The starting design was a 72-residue minibinder that lay against its target, a phage head-tail adapter protein, mainly through its first helix. All structures and binding effects described here were computed, and none was measured.

Target sequence: MALKAYRETLNDGFLQYGYKKTERSEEGKRIGEKFHEEGKLAYKVMSLRDSDYKVVGVLTTGLDVKVKTLYPPSFRKINKNKLKVLIDGIEYDVIKADHDSNKQYLFFYLQQAVKSRE

Starting design: HLTSEERRERFIREMLARYYFNPLGKLERMKFELEELMEQSDGEDRKRYKFMYDSVKSIYDAYLRIYDRLKQ

Co-folded model of the target and the binder:
């Protein structure tokens, strides 16, 4: 009997997900932000379809990449507010983190965070 | 345009990376399944699942480190 639990082909690499956290000097001054990894996941890049743009509420802009991963059990309990994803050192904002009905797979809808202050 | 030697070296690195990458998918699945079993268990069953989880995670972490270095 084949279990429906897993897709075997998440083979595009590993991503990191987590949060940006404010760094402060010894005097309490804000000096920047640092990525704090919550976890790592094997991923597969998904083809973007018209329905994906509707999911994120934009026509053709703002959605750069969609990836599929396994759903880690700890993901049920994390704070999903302002979640970030790193792929090959490139930071993405998580526009939406969606899942299938059985929480076997996680889908990240990502926008590259290149518009930070210069 | 790669030279013949550069093509061989790249091929070997990709084969090694694949060798270490291929188990990572299964290890990741096992790690998450064991984490789920731990959350649903108590007492001695939970302790057994934690031991299995820690063991799988140790292997997973080692292979991921090697894979990352091969992909540099």
């Amino acid at each position: 009997m084949a279990l429906k639990a897993y897709r075997e082909t998440l083979n595009d690499g590993f991503l990191q997900y987590g949060y940006k956290k404010t760094e402060r000097s010894e005097e309490g001054k804000r000096i920047g932000e640092k990525f704090h990894e919550e976890g790592k996941l094997a991923y597969k890049v998904m083809s973007l379809r018209d329905s994906d743009y509707k999911v994120v509420g934009v026509l053709t802009t703002g959605l750069d990449v969609k990836v599929k991963t396994l759903y880690p059990p700890s993901f049920r309990k994390i704070n999903k507010n302002k979640l970030k994803v790193l792929i090959d050192g490139i930071e993405y904002d998580v526009i939406k983190a969606d899942h299938d009905s059985n929480k076997q797979y996680l889908f990240f809808y990502l926008q590259q965070a290149v518009k930070s202050r210069e | 345009h790669l030279t013949s030697e550069e093509r061989r070296e790249r091929f070997i690195r990709e084969m090694l990376a694949r060798y270490y990458f291929n188990p990572l998918g299964k290890l990741e699945r096992m790690k998450f399944e064991l984490e789920e079993l731990m959350e649903q268990s108590d007492g001695e069953d939970r302790k057994r699942y934690k031991f299995m989880y820690d063991s799988v995670k140790s292997i997973y972490d080692a292979y991921l480190r090697i894979y990352d270095r091969l992909k540099q």

On the binder's first helix, Phe21 covered target Leu10, Asn11, Gly13 and Phe14, while Glu28 reached the backbone of target Ala42. Binder Phe32 rested against target Leu41, Leu70, Pro72 and Pro73, and binder Glu36 and Glu39 formed salt bridges with target Arg76. Binder Leu24 joined Tyr60, Leu64 and Tyr67 of the second helix around target Phe14. Each variant carried swaps in the binder and was compared with the baseline, the best design up to that point.

Asparagine in place of Glu28 pushed predicted binding sharply downward. The glutamate had hydrogen-bonded to the backbone of target Ala42 and touched target Leu70. Asparagine, a carbon shorter, may have fallen short of that strand, but the variant could not be placed reliably on the target.

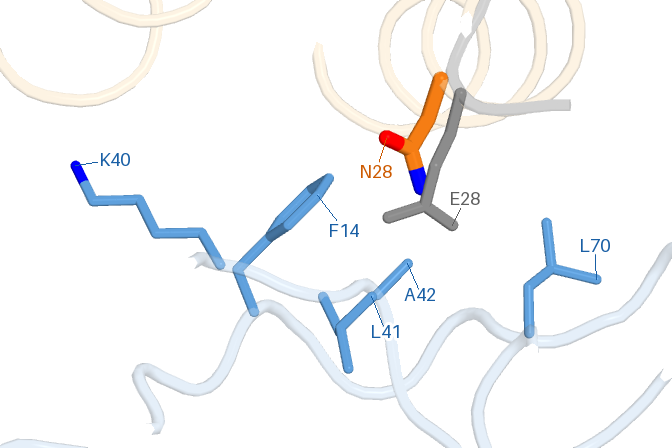
Asparagine (orange) in place of Glu28 (gray), overlaid on the earlier pose, with target Lys40, Ala42 and Leu70 in blue. Dashes in these pictures mark polar contacts in a single prediction; the text follows the consensus of the predictions, so the two can differ.

With methionine in place of Phe21 and tyrosine in place of Arg29, the variant was predicted to bind tighter than the baseline. Met21 retained target Asn11, Gly13 and Phe14 but left Leu10. Tyr29 gave up a salt bridge to target Glu8, kept target Tyr6 and added Leu70, suggesting that a ring suited this largely nonpolar patch. Both swaps were carried forward, their separate contributions unresolved.

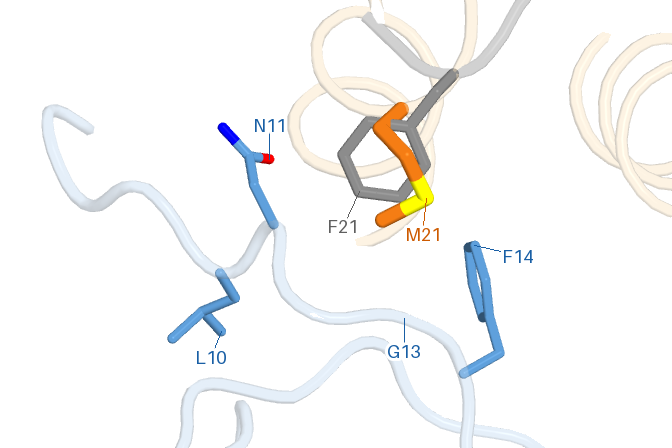
Methionine in place of Phe21, beside target Leu10, Asn11, Gly13 and Phe14.

The variant with glutamine in place of Met21 and isoleucine in place of Phe32 greatly underperformed the baseline in modelled binding. Gln21 hydrogen-bonded to the backbone of target Asn11 but lost Gly13 and Phe14, and the smaller Ile32 no longer reached target Leu41. Thinner nonpolar packing at either site could have been responsible.

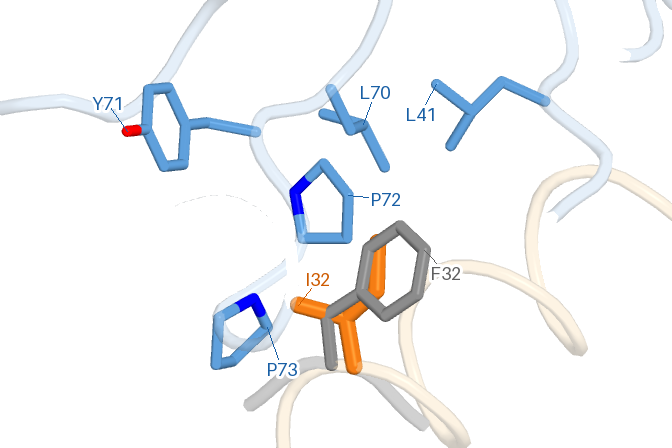
Isoleucine in place of Phe32, with target Leu41, Leu70, Pro72 and Pro73.

Relative to the baseline, arginine in place of Glu28 was predicted to strongly disfavor complex formation. No dependable arrangement of the complex emerged. A long, positive side chain plausibly fitted poorly where glutamate had lain against target Leu41 and Leu70 and bonded to the Ala42 backbone.

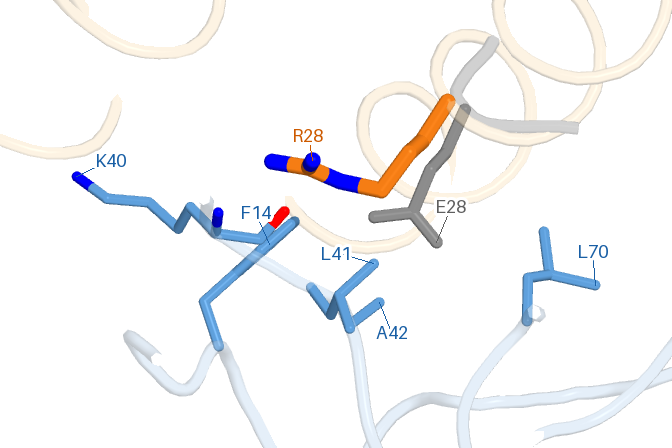
Arginine in place of Glu28, overlaid on the earlier pose near target Lys40, Leu41, Ala42 and Leu70.

For glutamine in place of Glu28, computed binding improved on the baseline. Gln28 preserved the contacts with target Leu41, Ala42 and Leu70 and added a hydrogen bond to the backbone of target Lys40. Its amide has glutamate's reach but donates as well as accepts hydrogen bonds, and it probably also avoided burying a charge. Elsewhere, binder Met21 gained target Ala42 and binder Lys26 met target Tyr6. This variant became the baseline.

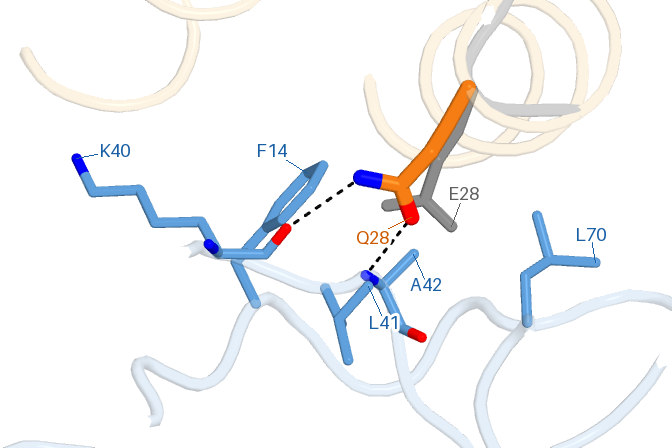
Glutamine in place of Glu28, with target Lys40, Leu41, Ala42 and Leu70.

Next came histidine in place of Met21 with phenylalanine in place of Tyr29, which worsened predicted binding. His21 bonded to the backbone of target Asn11 but lost Phe14 and Ala42, and binder Leu64 also left target Phe14. Phe29 still lay on target Tyr6 and Leu70, yet without a hydroxyl it lacked the bond that the baseline's Tyr29 made to the backbone of target Lys4. Either swap could have carried the cost.

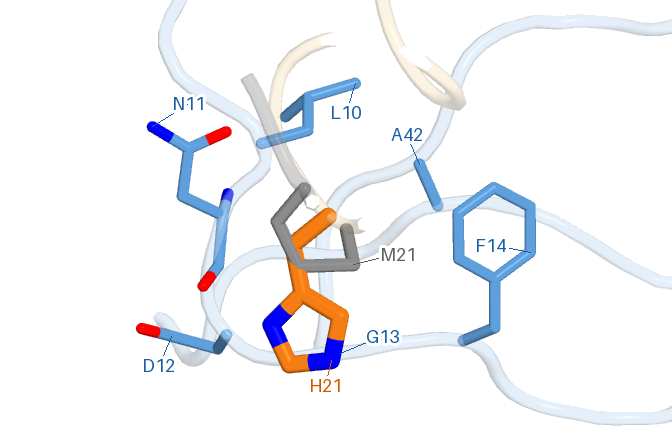
Histidine in place of Met21, near target Asn11, Gly13, Phe14 and Ala42.

Isoleucine in place of Tyr29 pushed modelled binding downward. Ile29 kept target Leu70 and picked up Arg7, but lost target Tyr6 and the Lys4 backbone bond. New salt bridges, from binder Glu33 to target Arg7 and binder Glu36 to target Lys4, apparently did not make up for the ring and its hydroxyl.

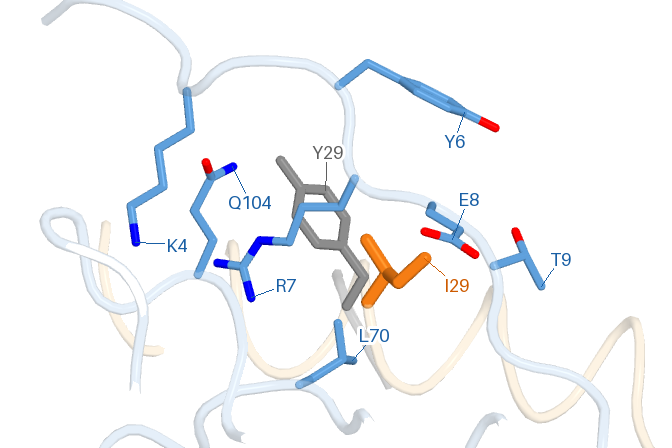
Isoleucine in place of Tyr29, with target Lys4, Tyr6, Arg7 and Leu70.

Set against the baseline, the variant with glutamine in place of Phe32 and serine in place of Glu39 was predicted to bind far more weakly. Gln32 bonded to the backbone of target Tyr71 and kept Pro73, but abandoned Leu41, Leu70 and Pro72. Ser39 lost the salt bridge to target Arg76. Uncovering the hydrophobic patch seemed the likelier cause, although neither swap was tested alone.

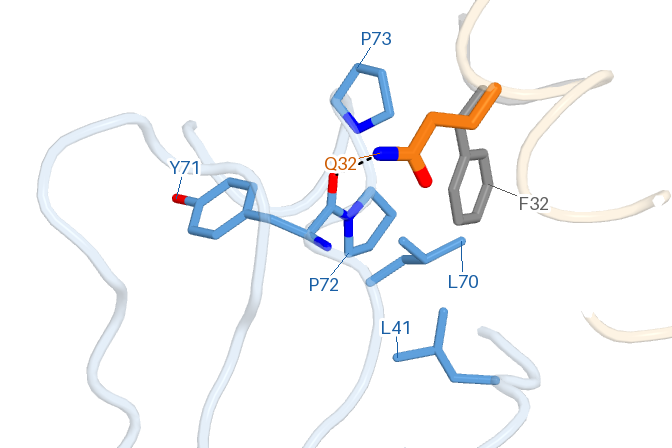
Glutamine in place of Phe32, with target Leu41 and Leu70 through Pro73.

The variant with glutamine in place of Glu35 paralleled the baseline in computed binding. Either side chain leaned on target Pro73, a contact that appeared not to need a charge. The salt bridge between binder Glu39 and target Arg76 disappeared without evident penalty, and the baseline was retained.

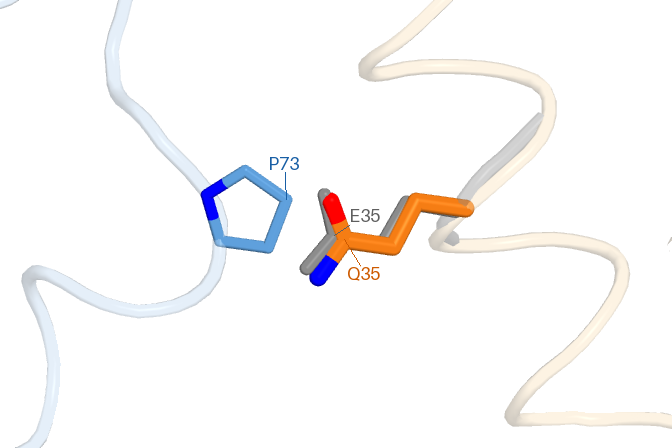
Glutamine in place of Glu35, beside target Pro73.

Relative to the baseline, valine in place of Gly25 with isoleucine in place of Tyr60 was predicted to disfavor complex formation. Gly25 had only grazed target Tyr6, Ala42 and Leu70, whereas Val25 pressed on target Leu10. Ile60 lost target Phe14, as did binder Tyr67, and binder Tyr29 lost its bond to target Lys4. Valine may have propped the helix away, though removal of the Tyr60 ring could equally have mattered.

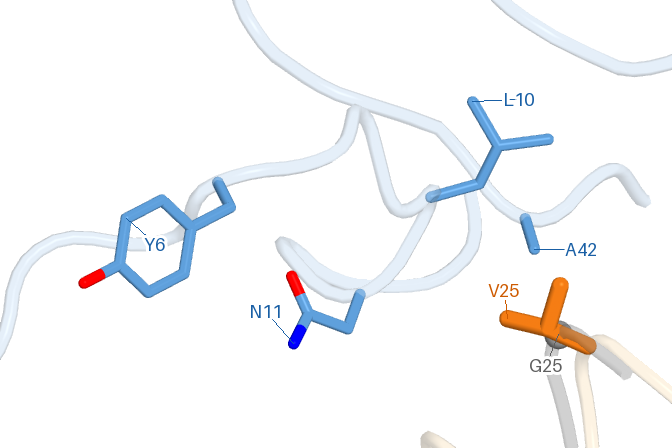
Valine in place of Gly25, among target Tyr6, Leu10, Asn11 and Ala42.

For arginine in place of Lys26 with methionine in place of Gln28, modelled binding deteriorated. Arg26 touched target Tyr6 as lysine had. Met28 settled against target Leu41, Ala42 and Leu70 but made no hydrogen bonds to the Lys40 and Ala42 backbone, hinting that packing alone was insufficient there.

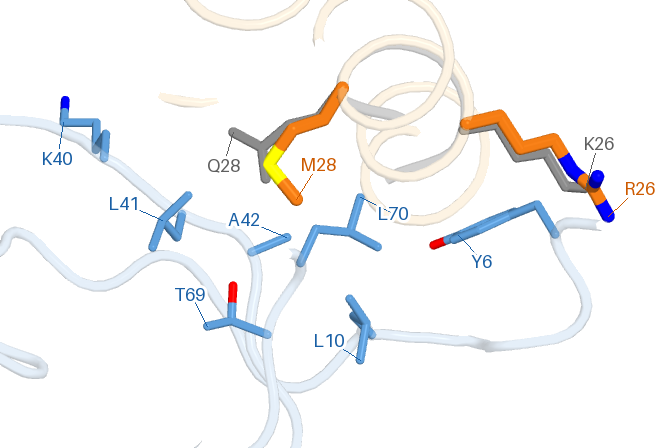
Methionine in place of Gln28 and arginine in place of Lys26, with target Tyr6, Lys40, Ala42 and Leu70.

Another variant put tryptophan in place of Gln28 and isoleucine in place of Glu35, which greatly worsened predicted binding. Its position on the target was too uncertain for contacts to be read. The bulky indole may not have fitted where glutamine met target Lys40 and Ala42, but an effect of Ile35 near target Pro73 could not be excluded.

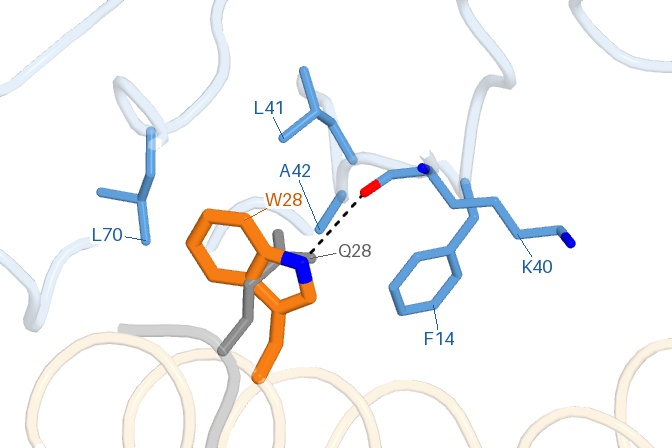
Tryptophan in place of Gln28, with target Phe14, Lys40, Leu41, Ala42 and Leu70.

Glycine in place of Phe32, together with tryptophan in place of Tyr67, drove computed binding steeply downward. No trustworthy model of the complex resulted. Glycine removed the ring that had covered target Leu41 and Leu70 through Pro73, and it also tends to loosen helices. The effect of enlarging binder Tyr67, which had touched target Phe14, could not be separated out.

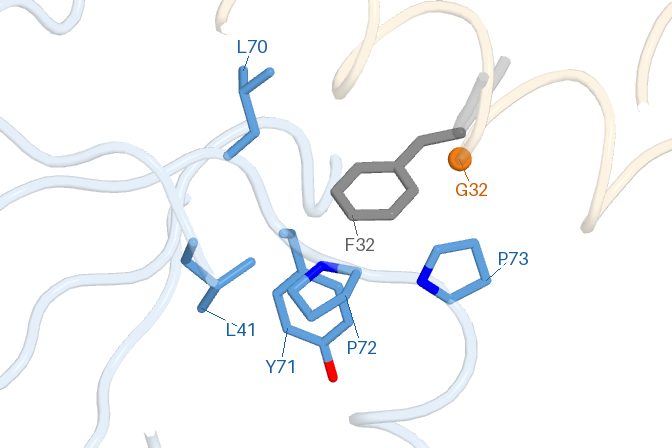
Glycine in place of Phe32, opposite target Leu41 and Leu70 through Pro73.

With arginine in place of Glu36 and glutamate in place of Asp68, the variant was expected to bind tighter than the baseline. Arg36 stayed on target Pro73 and exchanged the salt bridge with target Arg76 for hydrogen bonds to the backbone of target Tyr71 and Lys103. Glu68 kept aspartate's salt bridge to target Lys40. Arginine's long reach to backbone carbonyls offered a plausible explanation, but the gain belonged to the pair, and both were carried forward.

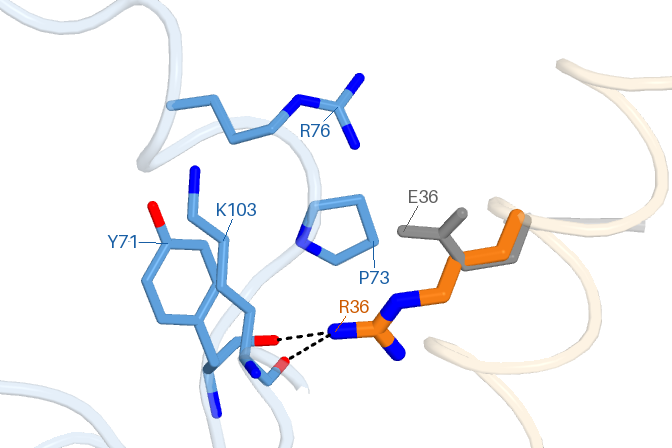
Arginine in place of Glu36, with target Tyr71, Pro73, Arg76 and Lys103.

The variant with phenylalanine in place of Gln28 and valine in place of Glu35 fell far short of the baseline in predicted binding. Phe28 contacted target Leu10, Leu41, Ala42 and Leu70 without glutamine's backbone bonds, and Val35 only brushed target Pro73. Despite some new contacts elsewhere, binder Phe32 lost target Leu41 and binder Arg36 lost its bond to target Tyr71, as though the ring had displaced the helix.

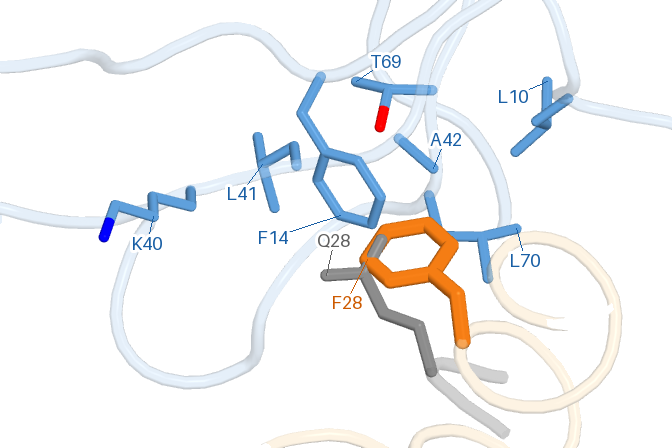
Phenylalanine in place of Gln28, near target Leu10, Leu41, Ala42 and Leu70.

Relative to the baseline, serine in place of Met21 was computed to disfavor complex formation. Methionine had stretched across target Asn11, Gly13, Phe14 and Ala42, whereas serine scarcely reached Asn11. As the only swap, it suggested that this site rewarded a long nonpolar side chain.

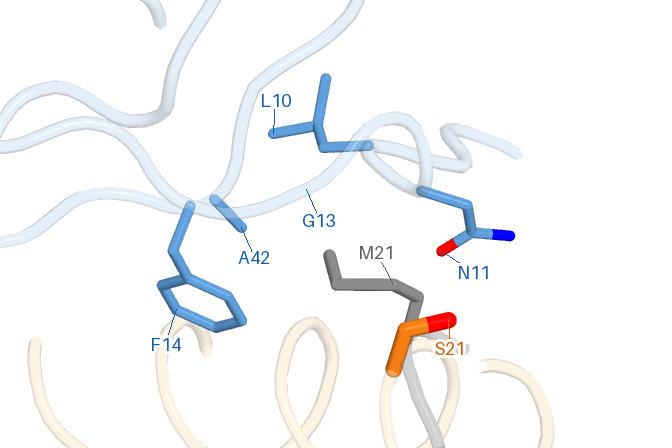
Serine in place of Met21, with target Asn11, Gly13, Phe14 and Ala42.

For isoleucine in place of Tyr29 with tryptophan in place of Phe32, predicted binding deteriorated severely. The variant found no reliable seat on the target, so its contacts offered no explanation. Ile29 had already been unfavorable alone, and tryptophan may have been too large for the patch around target Leu70 and Pro72.

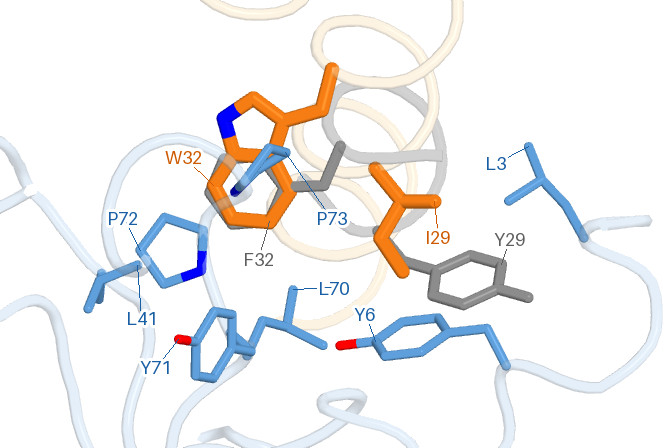
Tryptophan in place of Phe32 and isoleucine in place of Tyr29, with target Tyr6, Leu41, Leu70 and Pro72.

Then came tyrosine in place of Glu35 with glutamine in place of Glu68, which left modelled binding about the same. Tyr35 rested on target Pro73 as glutamate had. Gln68 lost the salt bridge to target Lys40, and binder Arg36 lost its bond to target Lys103. These losses were presumably minor or offset, and neither swap was kept.

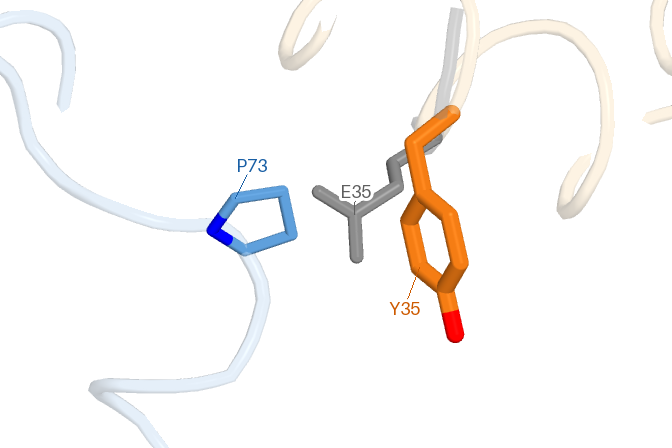
Tyrosine in place of Glu35, beside target Pro73.

Alanine in place of Gly25, with asparagine in place of Glu39, pushed predicted binding in neither direction. Like glycine, Ala25 only skimmed the target, now also near Leu10 and Asn11, so a methyl group seemed to fit. Asn39 gave up the salt bridge to target Arg76 at no apparent cost. The baseline stood.

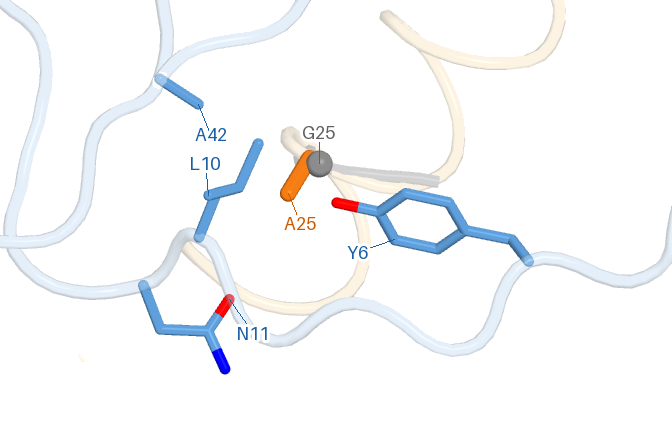
Alanine in place of Gly25, among target Tyr6, Leu10, Asn11 and Ala42.

The best design overall carried Met21, Gln28, Tyr29, Arg36 and Glu68. It was predicted to bind far better than the starting design, and its interface was modelled with confidence.

Final design: HLTSEERRERFIREMLARYYMNPLGKLQYMKFELERLMEQSDGEDRKRYKFMYDSVKSIYDAYLRIYERLKQ

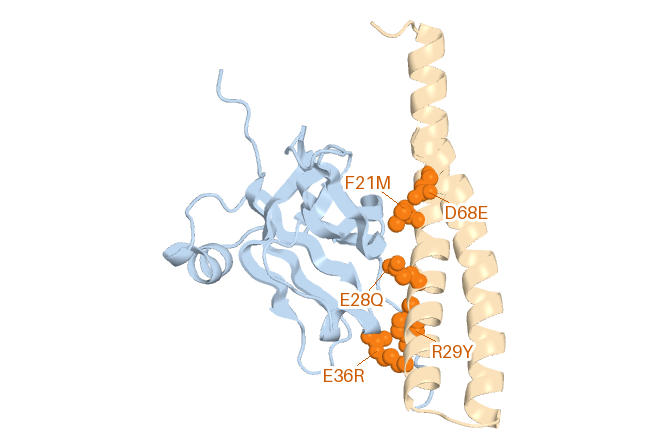
The final complex, with the target pale blue, the binder pale orange and side chains that differ from the start as orange spheres.

Taken together, the predictions favored a helix that combined hydrogen bonds to the target's backbone with nonpolar packing, chiefly through binder positions 21, 28, 29 and 32. The clearest preference was for glutamine at 28, whose amide met the backbone of target Lys40 and Ala42. Position 32 did best with phenylalanine over target Leu41 and Leu70 through Pro73, although its replacements always came with another swap. Methionine at 21 spanned the surface beside target Phe14, and tyrosine at 29 offered a ring to target Tyr6 and Leu70 and a hydroxyl to the Lys4 backbone. Arginine at 36, reaching the backbone of target Tyr71 and Lys103, was favored in company with glutamate at 68, while binder Leu24, Tyr60, Leu64 and Tyr67 remained around target Phe14.

The predictions disfavored shorter, charged, bulky or purely nonpolar residues at binder position 28, small or polar ones at 21, and variants that gave up Tyr29 or Phe32. Position 25 seemed safest as glycine or alanine. Positions 35 and 39 were more permissive, and peripheral salt bridges appeared to count for less than the central packing and backbone hydrogen bonds.